Q: What surface of the target does the binder cover?

A: The target is a YozE SAM-like domain-containing protein from Alphaproteobacteria. The binder, a nanobody, covers a helical face near its N-terminus, where charged side chains surround aromatic ones, along with neighbouring loops and helices. All structures and binding effects here are predictions from computer models, not measurements.

Q: This is the target: MKKDEAEEAVRFFCTKWAEERGLPHQPDDPSFSDFYSWLQKKSPGHLRFRTTTSVRDDVERWFISEFKQGWRY

And this is the starting nanobody: QVQLQESGGGLVQAGGSLRLSCAGSGRTSSIYRMAWFRQAPGKEREFVSSIRWDNGRTVYRDSVKGRFTIARDNAANAVYLQMNSLKPEDTAVYYCAAISGGLLASYWGQGTQVTVSS

Modelled complex:
């Protein structure tokens, strides 16, 4: 799939993962390693995209961005 | 809380069209991104399309680009998915989803069945 499709899916899965883990809506230090492992099991198809960096690095960047956005509201 | 209600699913022959609707209710003012996902039996739930509330930017799964169109209704906090040129592989339960910025929460509807017969 294309990277922009994967980014959209990953951003929606961030909050779904947080809810499944019982995390607060604005967690202080959400575990990227736990999220990535969960996503590999939950939806491996959304991790199959081409990138010039690495899939894990791109997903981590989106994960950090998604949880930081809550500070803006 | 936000509640999402999908509608518009059904049975259609290949080549046909359907229009899905997703209406949001509750505290919808903080929703900034909405999307459609789909899940066929025995498969993982997969991204179909999304729209950003602030700028209207759309993203489509490559396999539906040119056939599906996502649109929003600014007044109703609703999104639509116009599905044209439907194929049997589009058969799935379609879920509406939303992300709230203020609550850092996702909301998912219960799904609507789309069945495309050959």
């Amino acid at each position: 799939m294309k990277k922009d499709e994967a980014e959209e899916a990953v951003r929606f899965f961030c909050t779904k993962w947080a809810e499944e883990r019982g995390l607060p809506h604005q967690p202080d230090d959400p575990s990227f390693s736990d999220f990535y492992s969960w996503l590999q099991k939950k939806s491996p198809g959304h991790l199959r995209f081409r990138t010039t960096t690495s899939v894990r690095d791109d997903v981590e960047r989106w994960f950090i961005s998604e949880f930081k956005q809550g500070w803006r509201y | 809380q936000v509640q999402l209600q999908e509608s518009g699913g059904g049975l259609v022959q290949a080549g046909g069209s359907l229009r899905l609707s997703c209406a949001g209710s509750g505290r919808t003012s903080s929703i900034y991104r909405m999307a459609w996902f789909r899940q066929a039996p025995g498969k993982e739930r997969e991204f179909v399309s999304s729209i950003r509330w602030d700028n209207g930017r759309t993203v489509y799964r490559d396999s539906v680009k040119g056939r599906f169109t996502i649109a929003r209704d600014n007044a109703a906090n609703a999104v639509y998915l116009q599905m044209n040129s439907l194929k049997p592989e589009d058969t799935a339960v379609y879920y509406c989803a939303a992300i709230s910025g203020g609550l850092l929460a996702s909301y998912w509807g219960q799904g609507t069945q789309v069945t495309v017969s050959s």

Numbering runs sequentially along each chain, without an antibody scheme. What happens with tryptophan in place of the binder's Ile99?

A: Ile99, in CDR3, rests against the target's Phe12. The variant is predicted to bind much more weakly and has no reliable pose. The indole is probably too bulky here.

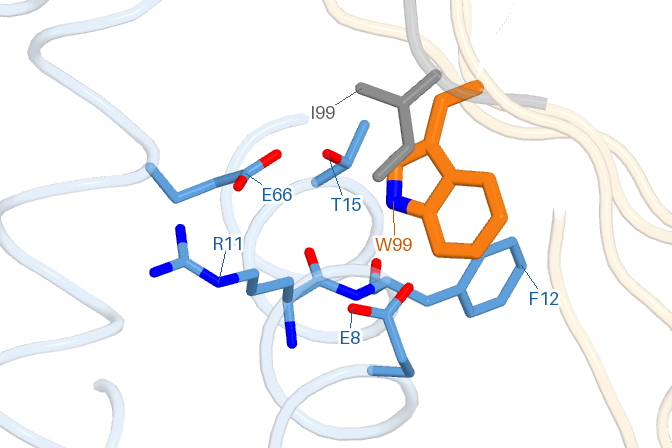
Tryptophan in place of Ile99 near the target's Arg11, Phe12 and Thr15, with the old side chain gray, the new one orange and target residues blue. Dashes in these pictures mark polar contacts in a single prediction; the text goes by what most predictions agree on, which may be fewer bonds.

Q: And proline in place of Ile99?

A: The same contact with the target's Phe12 is at stake. Proline is expected to reduce affinity, and its placement is uncertain. It may supply too little nonpolar reach while constraining the backbone. The starting design remains the incumbent, the best so far, on which each step builds.

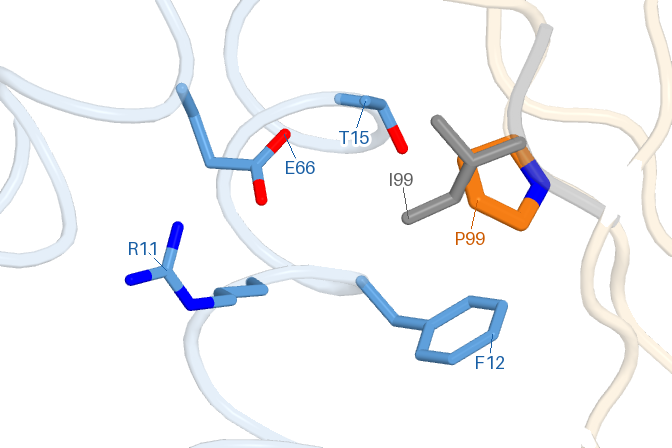
Proline in place of Ile99, beside the target's Arg11, Phe12 and Thr15.

Q: What about leucine in place of Trp53 and isoleucine in place of Leu104?

A: Trp53, in CDR2, has no lasting contact, while Leu104, in CDR3, grazes the target's Thr15, His25, Gln26, Glu66 and Phe67. The pair is predicted to bind more tightly and becomes the incumbent. Leu53 stays clear, but Ile104 packs against Thr15, His25 and Phe67 and hydrogen-bonds to His25 through its backbone. A better fit at 104 is plausible, though neither replacement is isolated.

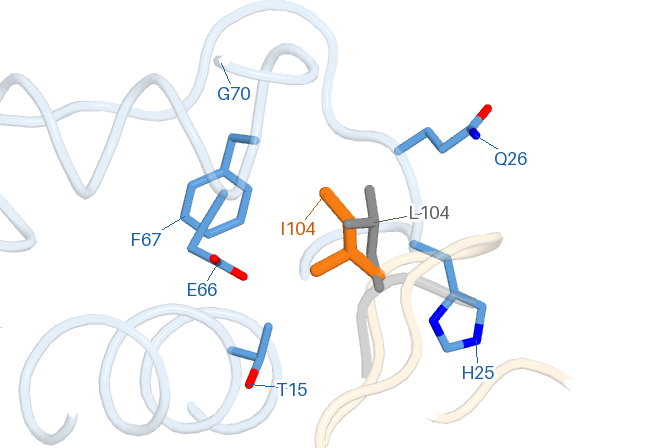
Isoleucine in place of Leu104, among the target's Thr15, His25 and Phe67.

Q: Arginine in place of Val59, with threonine in place of Ile104?

A: Val59, in CDR2, lies against the target's Asp4 and Glu8, and Ile104 holds the contacts just described. A large loss of affinity is expected, with no dependable pose. Arginine might crowd the helix despite its complementary charge, or threonine might be too small and polar.

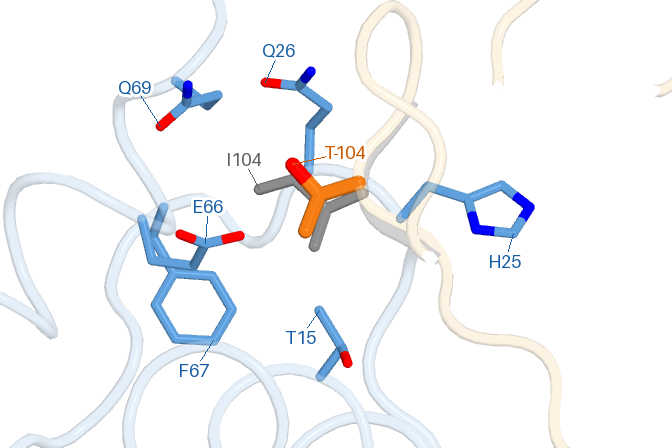
Threonine in place of Ile104, near the target's Thr15, His25 and Phe67.

Q: Glycine in place of Ser50, and asparagine in place of Ser106?

A: Ser50, in CDR2, hydrogen-bonds to the target's Glu8, and Ser106, in CDR3, to its Thr15. This variant is predicted to bind far more weakly, and the model cannot place it reliably. Glycine lacks the hydroxyl and asparagine shifts the polar group outward, so either bond could suffer.

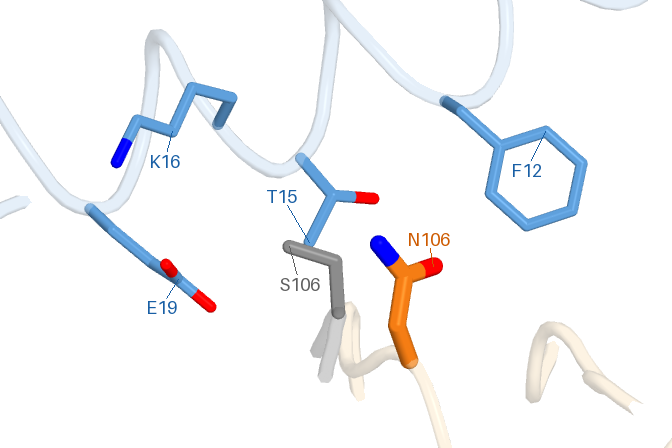
Asparagine in place of Ser106, by the target's Thr15, Lys16 and Glu19.

Q: How about aspartate in place of Asn55 and threonine in place of Leu103?

A: Asn55, in CDR2, makes no regular contact; Leu103, in CDR3, leans on the target's His25 and Gln26. Predicted affinity is essentially unchanged, so the incumbent stays. Asp55 remains free, and Thr103 keeps only His25, suggesting that packing on Gln26 matters little.

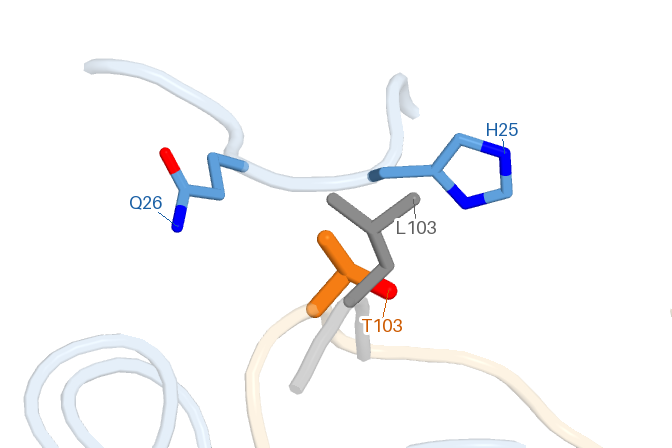
Threonine in place of Leu103, next to the target's His25 and Gln26.

Q: Leucine in place of Tyr32, with isoleucine in place of Val59?

A: Tyr32, in CDR1, hydrogen-bonds to the target's Glu66, while Val59 meets its Asp4 and Glu8. Together the replacements are expected to reduce affinity sharply. No trustworthy pose emerges, but leucine cannot supply tyrosine's hydrogen bond, and isoleucine may be too large.

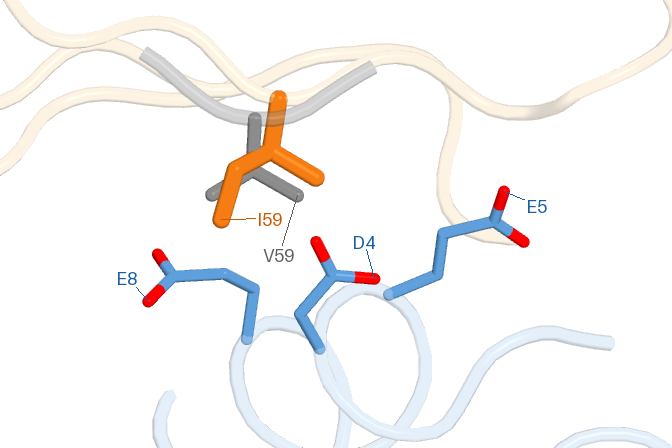
Isoleucine in place of Val59, facing the target's Asp4, Glu5 and Glu8.

Q: What comes of tryptophan in place of Ala35 and leucine in place of Ser50?

A: Ala35, in CDR1, touches the target's Phe12, and Ser50 bonds to its Glu8. The design is predicted to bind more weakly. Trp35 keeps Phe12 and hydrogen-bonds to Glu8's backbone, but Leu50 merely packs on Glu8. The binder's Arg33 trades its salt bridge with Glu8 for one with Glu66, and Tyr32 loses its bond. The added bulk seems to displace useful polar contacts.

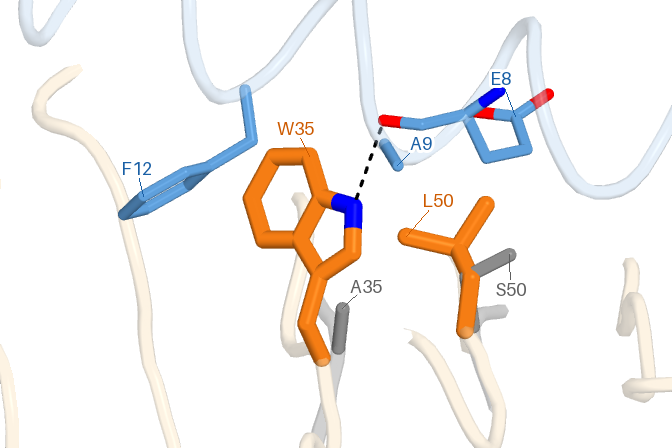
Tryptophan in place of Ala35 and leucine in place of Ser50, near the target's Glu8, Ala9 and Phe12.

Q: And threonine in place of Leu103 alone?

A: Leu103 again starts against the target's His25 and Gln26. Affinity is expected to stay about level, and the incumbent is retained. Thr103 still reaches His25, so a large hydrophobic side chain appears unnecessary.

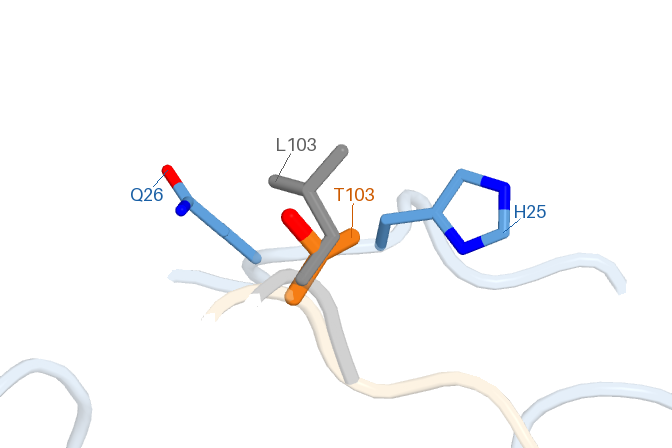
Threonine in place of Leu103, with the target's His25 and Gln26.

Q: Glutamine in place of Tyr32, plus threonine in place of Ala105?

A: Tyr32 bonds to the target's Glu66; Ala105, in CDR3, only brushes its Thr15 and His25. The combination is predicted to bind much more weakly. Thr105 gains a hydrogen bond to His25, but Gln32 finds no steady partner. The binder's Ile104 also loses a backbone bond to His25, and Arg33 switches from Glu8 to Glu66. The losses apparently outweigh the gains.

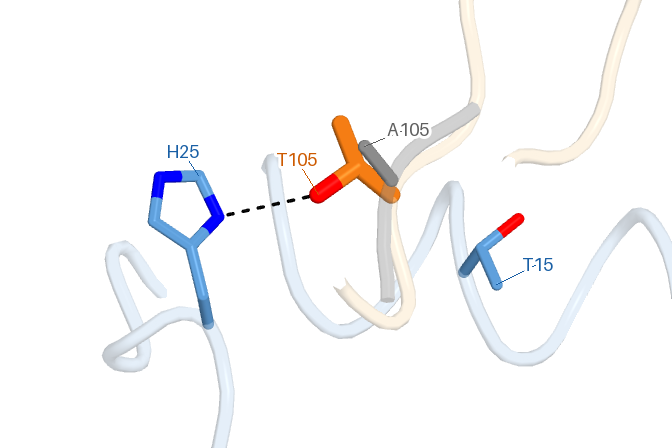
Threonine in place of Ala105, beside the target's Thr15 and His25.

Q: What does arginine in place of Gly101 do?

A: Gly101, in CDR3, has no persistent contact. Arginine is expected to enhance affinity, and this design becomes the incumbent. Arg101 only skims the target's Gln69, so the contacts do not explain the gain.

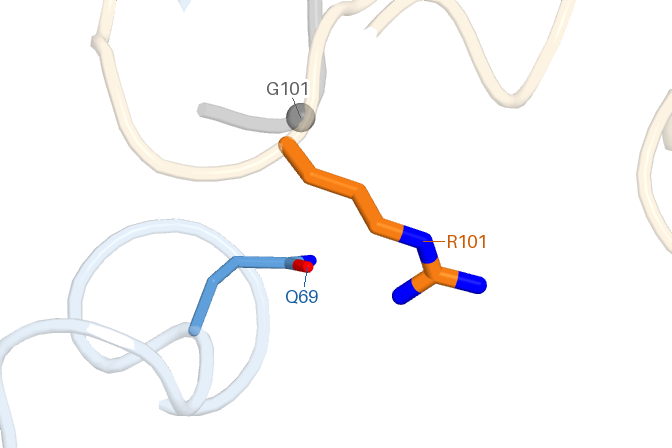
Arginine in place of Gly101, near the target's Gln69.

Q: Aspartate in place of Arg33?

A: In the incumbent, Arg33 of CDR1 forms salt bridges with the target's Glu8 and Glu66 and packs on Phe12, though it lies near the positive Arg11. Aspartate is predicted to bind far more weakly. It keeps Phe12 but loses the bridges and puts negative charge beside Glu8, likely turning attraction into repulsion.

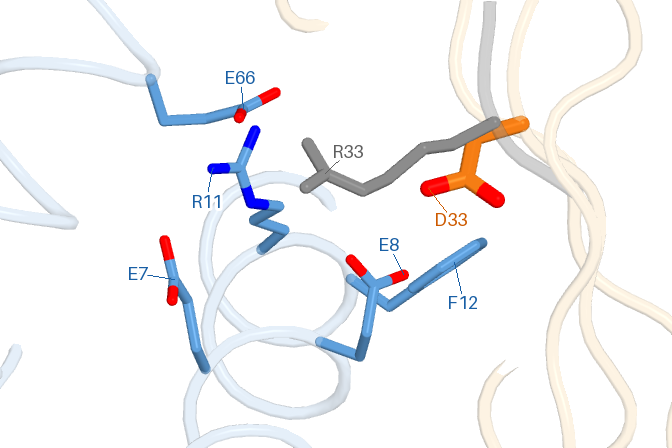
Aspartate in place of Arg33, amid the target's Glu8, Arg11, Phe12 and Glu66.

Q: Histidine in place of Tyr32, and valine in place of Ile104?

A: Tyr32 now bonds to the target's Glu66 and Gln69, and Ile104 packs on its Thr15 and Phe67 while bonding to His25. This step is expected to reduce affinity. His32 holds no partner. Val104 keeps a backbone bond to His25 but packs on Ala18, Pro24 and His25 instead. Both side chains may be too short for the earlier contacts.

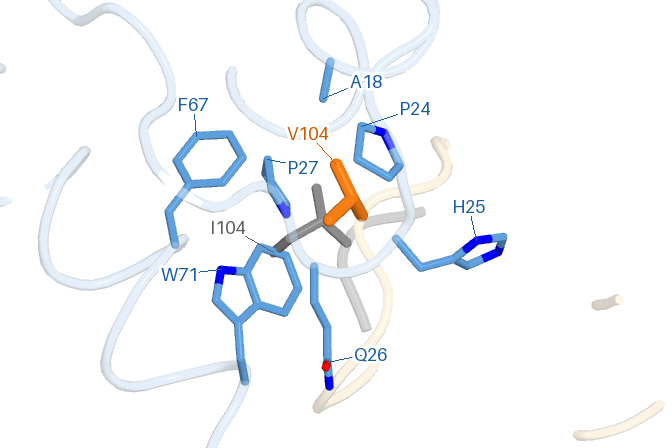
Valine in place of Ile104, near the target's Ala18, Pro24, His25 and Phe67.

Q: Proline in place of Ala105, with asparagine in place of Ser106?

A: Ala105 lightly touches the target's Thr15 and His25. Ser106 packs on its Thr15 and Glu19, hydrogen-bonding to the latter. The variant is predicted to bind much more weakly, without a credible pose. Proline could distort the loop, or asparagine could fit poorly against the helix.

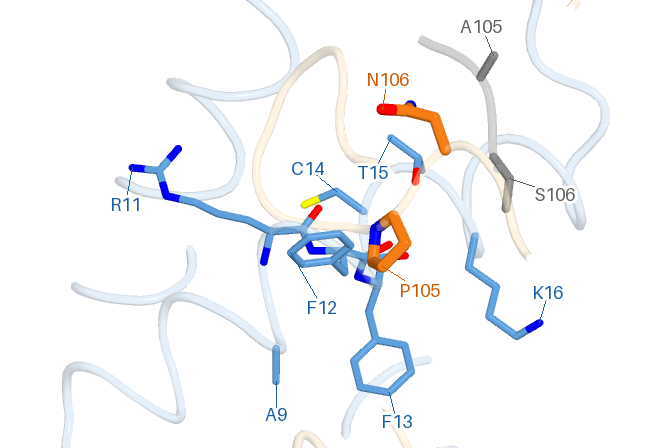
Proline in place of Ala105 and asparagine in place of Ser106, laid onto the incumbent's pose near the target's Phe12, Thr15 and Lys16.

Q: Arginine in place of Ile104, and aspartate in place of Ser106?

A: Ile104 engages the target's Thr15, His25 and Phe67, and Ser106 its Thr15 and Glu19. These replacements are expected to reduce affinity. Arg104 only packs on His25, while the binder's Leu103 takes over Thr15 and Phe67. Asp106 touches Glu19 without the hydrogen bond. Charge may suit neither a largely nonpolar site nor, when negative, a glutamate's neighbourhood.

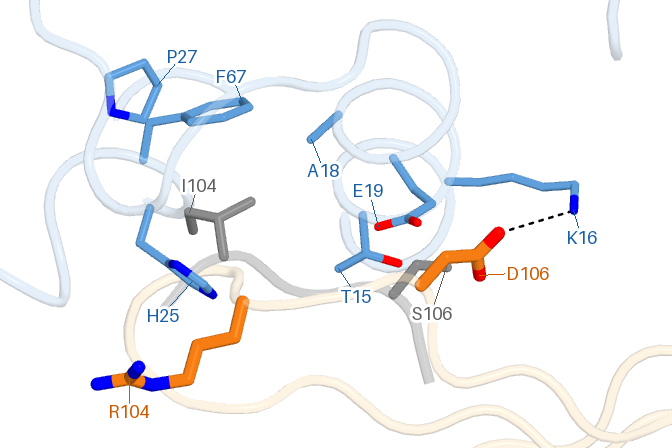
Arginine in place of Ile104 and aspartate in place of Ser106, by the target's Thr15, Glu19, His25 and Phe67.

Q: Aspartate in place of Arg33, together with glycine in place of Ser50?

A: Both old residues hold the target's Glu8, and Arg33 also reaches its Glu66 and Phe12. Predicted affinity falls steeply, and the pose is unresolved. Asp33 alone has a similarly large effect, so glycine's share is unknown.

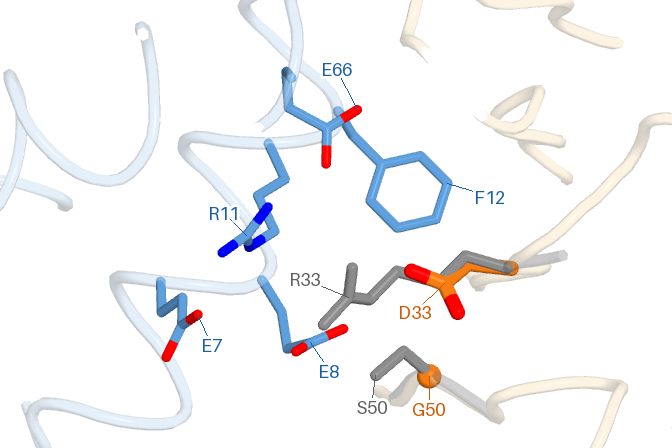
Aspartate in place of Arg33 and glycine in place of Ser50, laid onto the incumbent's pose near the target's Glu8, Phe12 and Glu66.

Q: Alanine in place of Ser100, with threonine in place of Leu103?

A: Ser100, in CDR3, has no steady partner, and Leu103 rests on the target's His25 and Gln26. The pair is predicted to bind more tightly and becomes the incumbent. Ala100's backbone hydrogen-bonds to the target's Gln69, while Thr103 just grazes His25 and Gln69. The binder's Ile99 gains Thr15, and Ile104 gains Cys14 and Ala18, although a bond from Ile104 to His25 and the one from Ser106 to Glu19 disappear. The loop seems to settle more snugly. Thr103's earlier neutrality points toward Ala100, but they may act together.

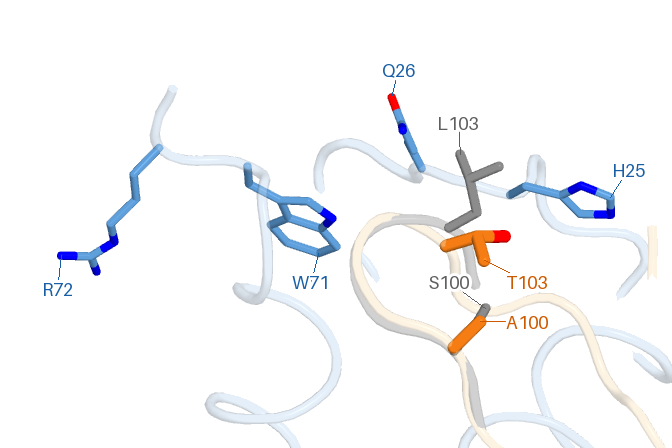
Alanine in place of Ser100 and threonine in place of Leu103, near the target's His25, Gln26 and Trp71.

Q: Which design is best overall?

A: The one carrying Leu53, Ala100, Arg101, Thr103 and Ile104. It has a confidently modelled interface and is predicted to bind much more tightly than the start. Its sequence is: QVQLQESGGGLVQAGGSLRLSCAGSGRTSSIYRMAWFRQAPGKEREFVSSIRLDNGRTVYRDSVKGRFTIARDNAANAVYLQMNSLKPEDTAVYYCAAIARGTIASYWGQGTQVTVSS

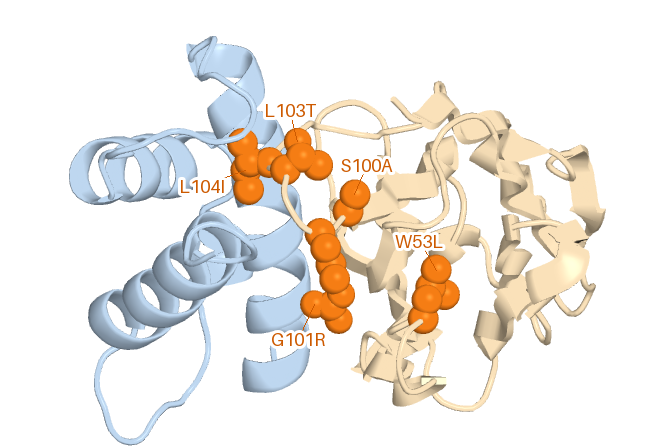
The whole final complex, with the target pale blue, the binder pale orange and side chains that differ from the start as orange spheres.

Q: What does this target want from a binder?

A: The predictions favor nonpolar cover for the target's Phe12, supplied by the binder's Ala35, Phe37, Ala97, Ile99 and Trp108, with isoleucine preferred to tryptophan or proline at 99. They favor positive charge at binder position 33, between the target's Glu8 and Glu66, supported by hydroxyls from Tyr32 and Ser50. The binder's Ile104 suits the site around the target's Thr15, His25 and Phe67, while compact Val59 and Ser106 lie against the helix. Ala100 and Arg101 belong to the favored loop, and position 103 accepts leucine or threonine.

The clearest things to avoid are negative charge at 33 and tryptophan or proline at 99. The predictions also disfavor losing the hydroxyls at 32 and 50, enlarging 35, 59, 105 or 106, and shortening or charging 104, though that evidence comes from paired replacements.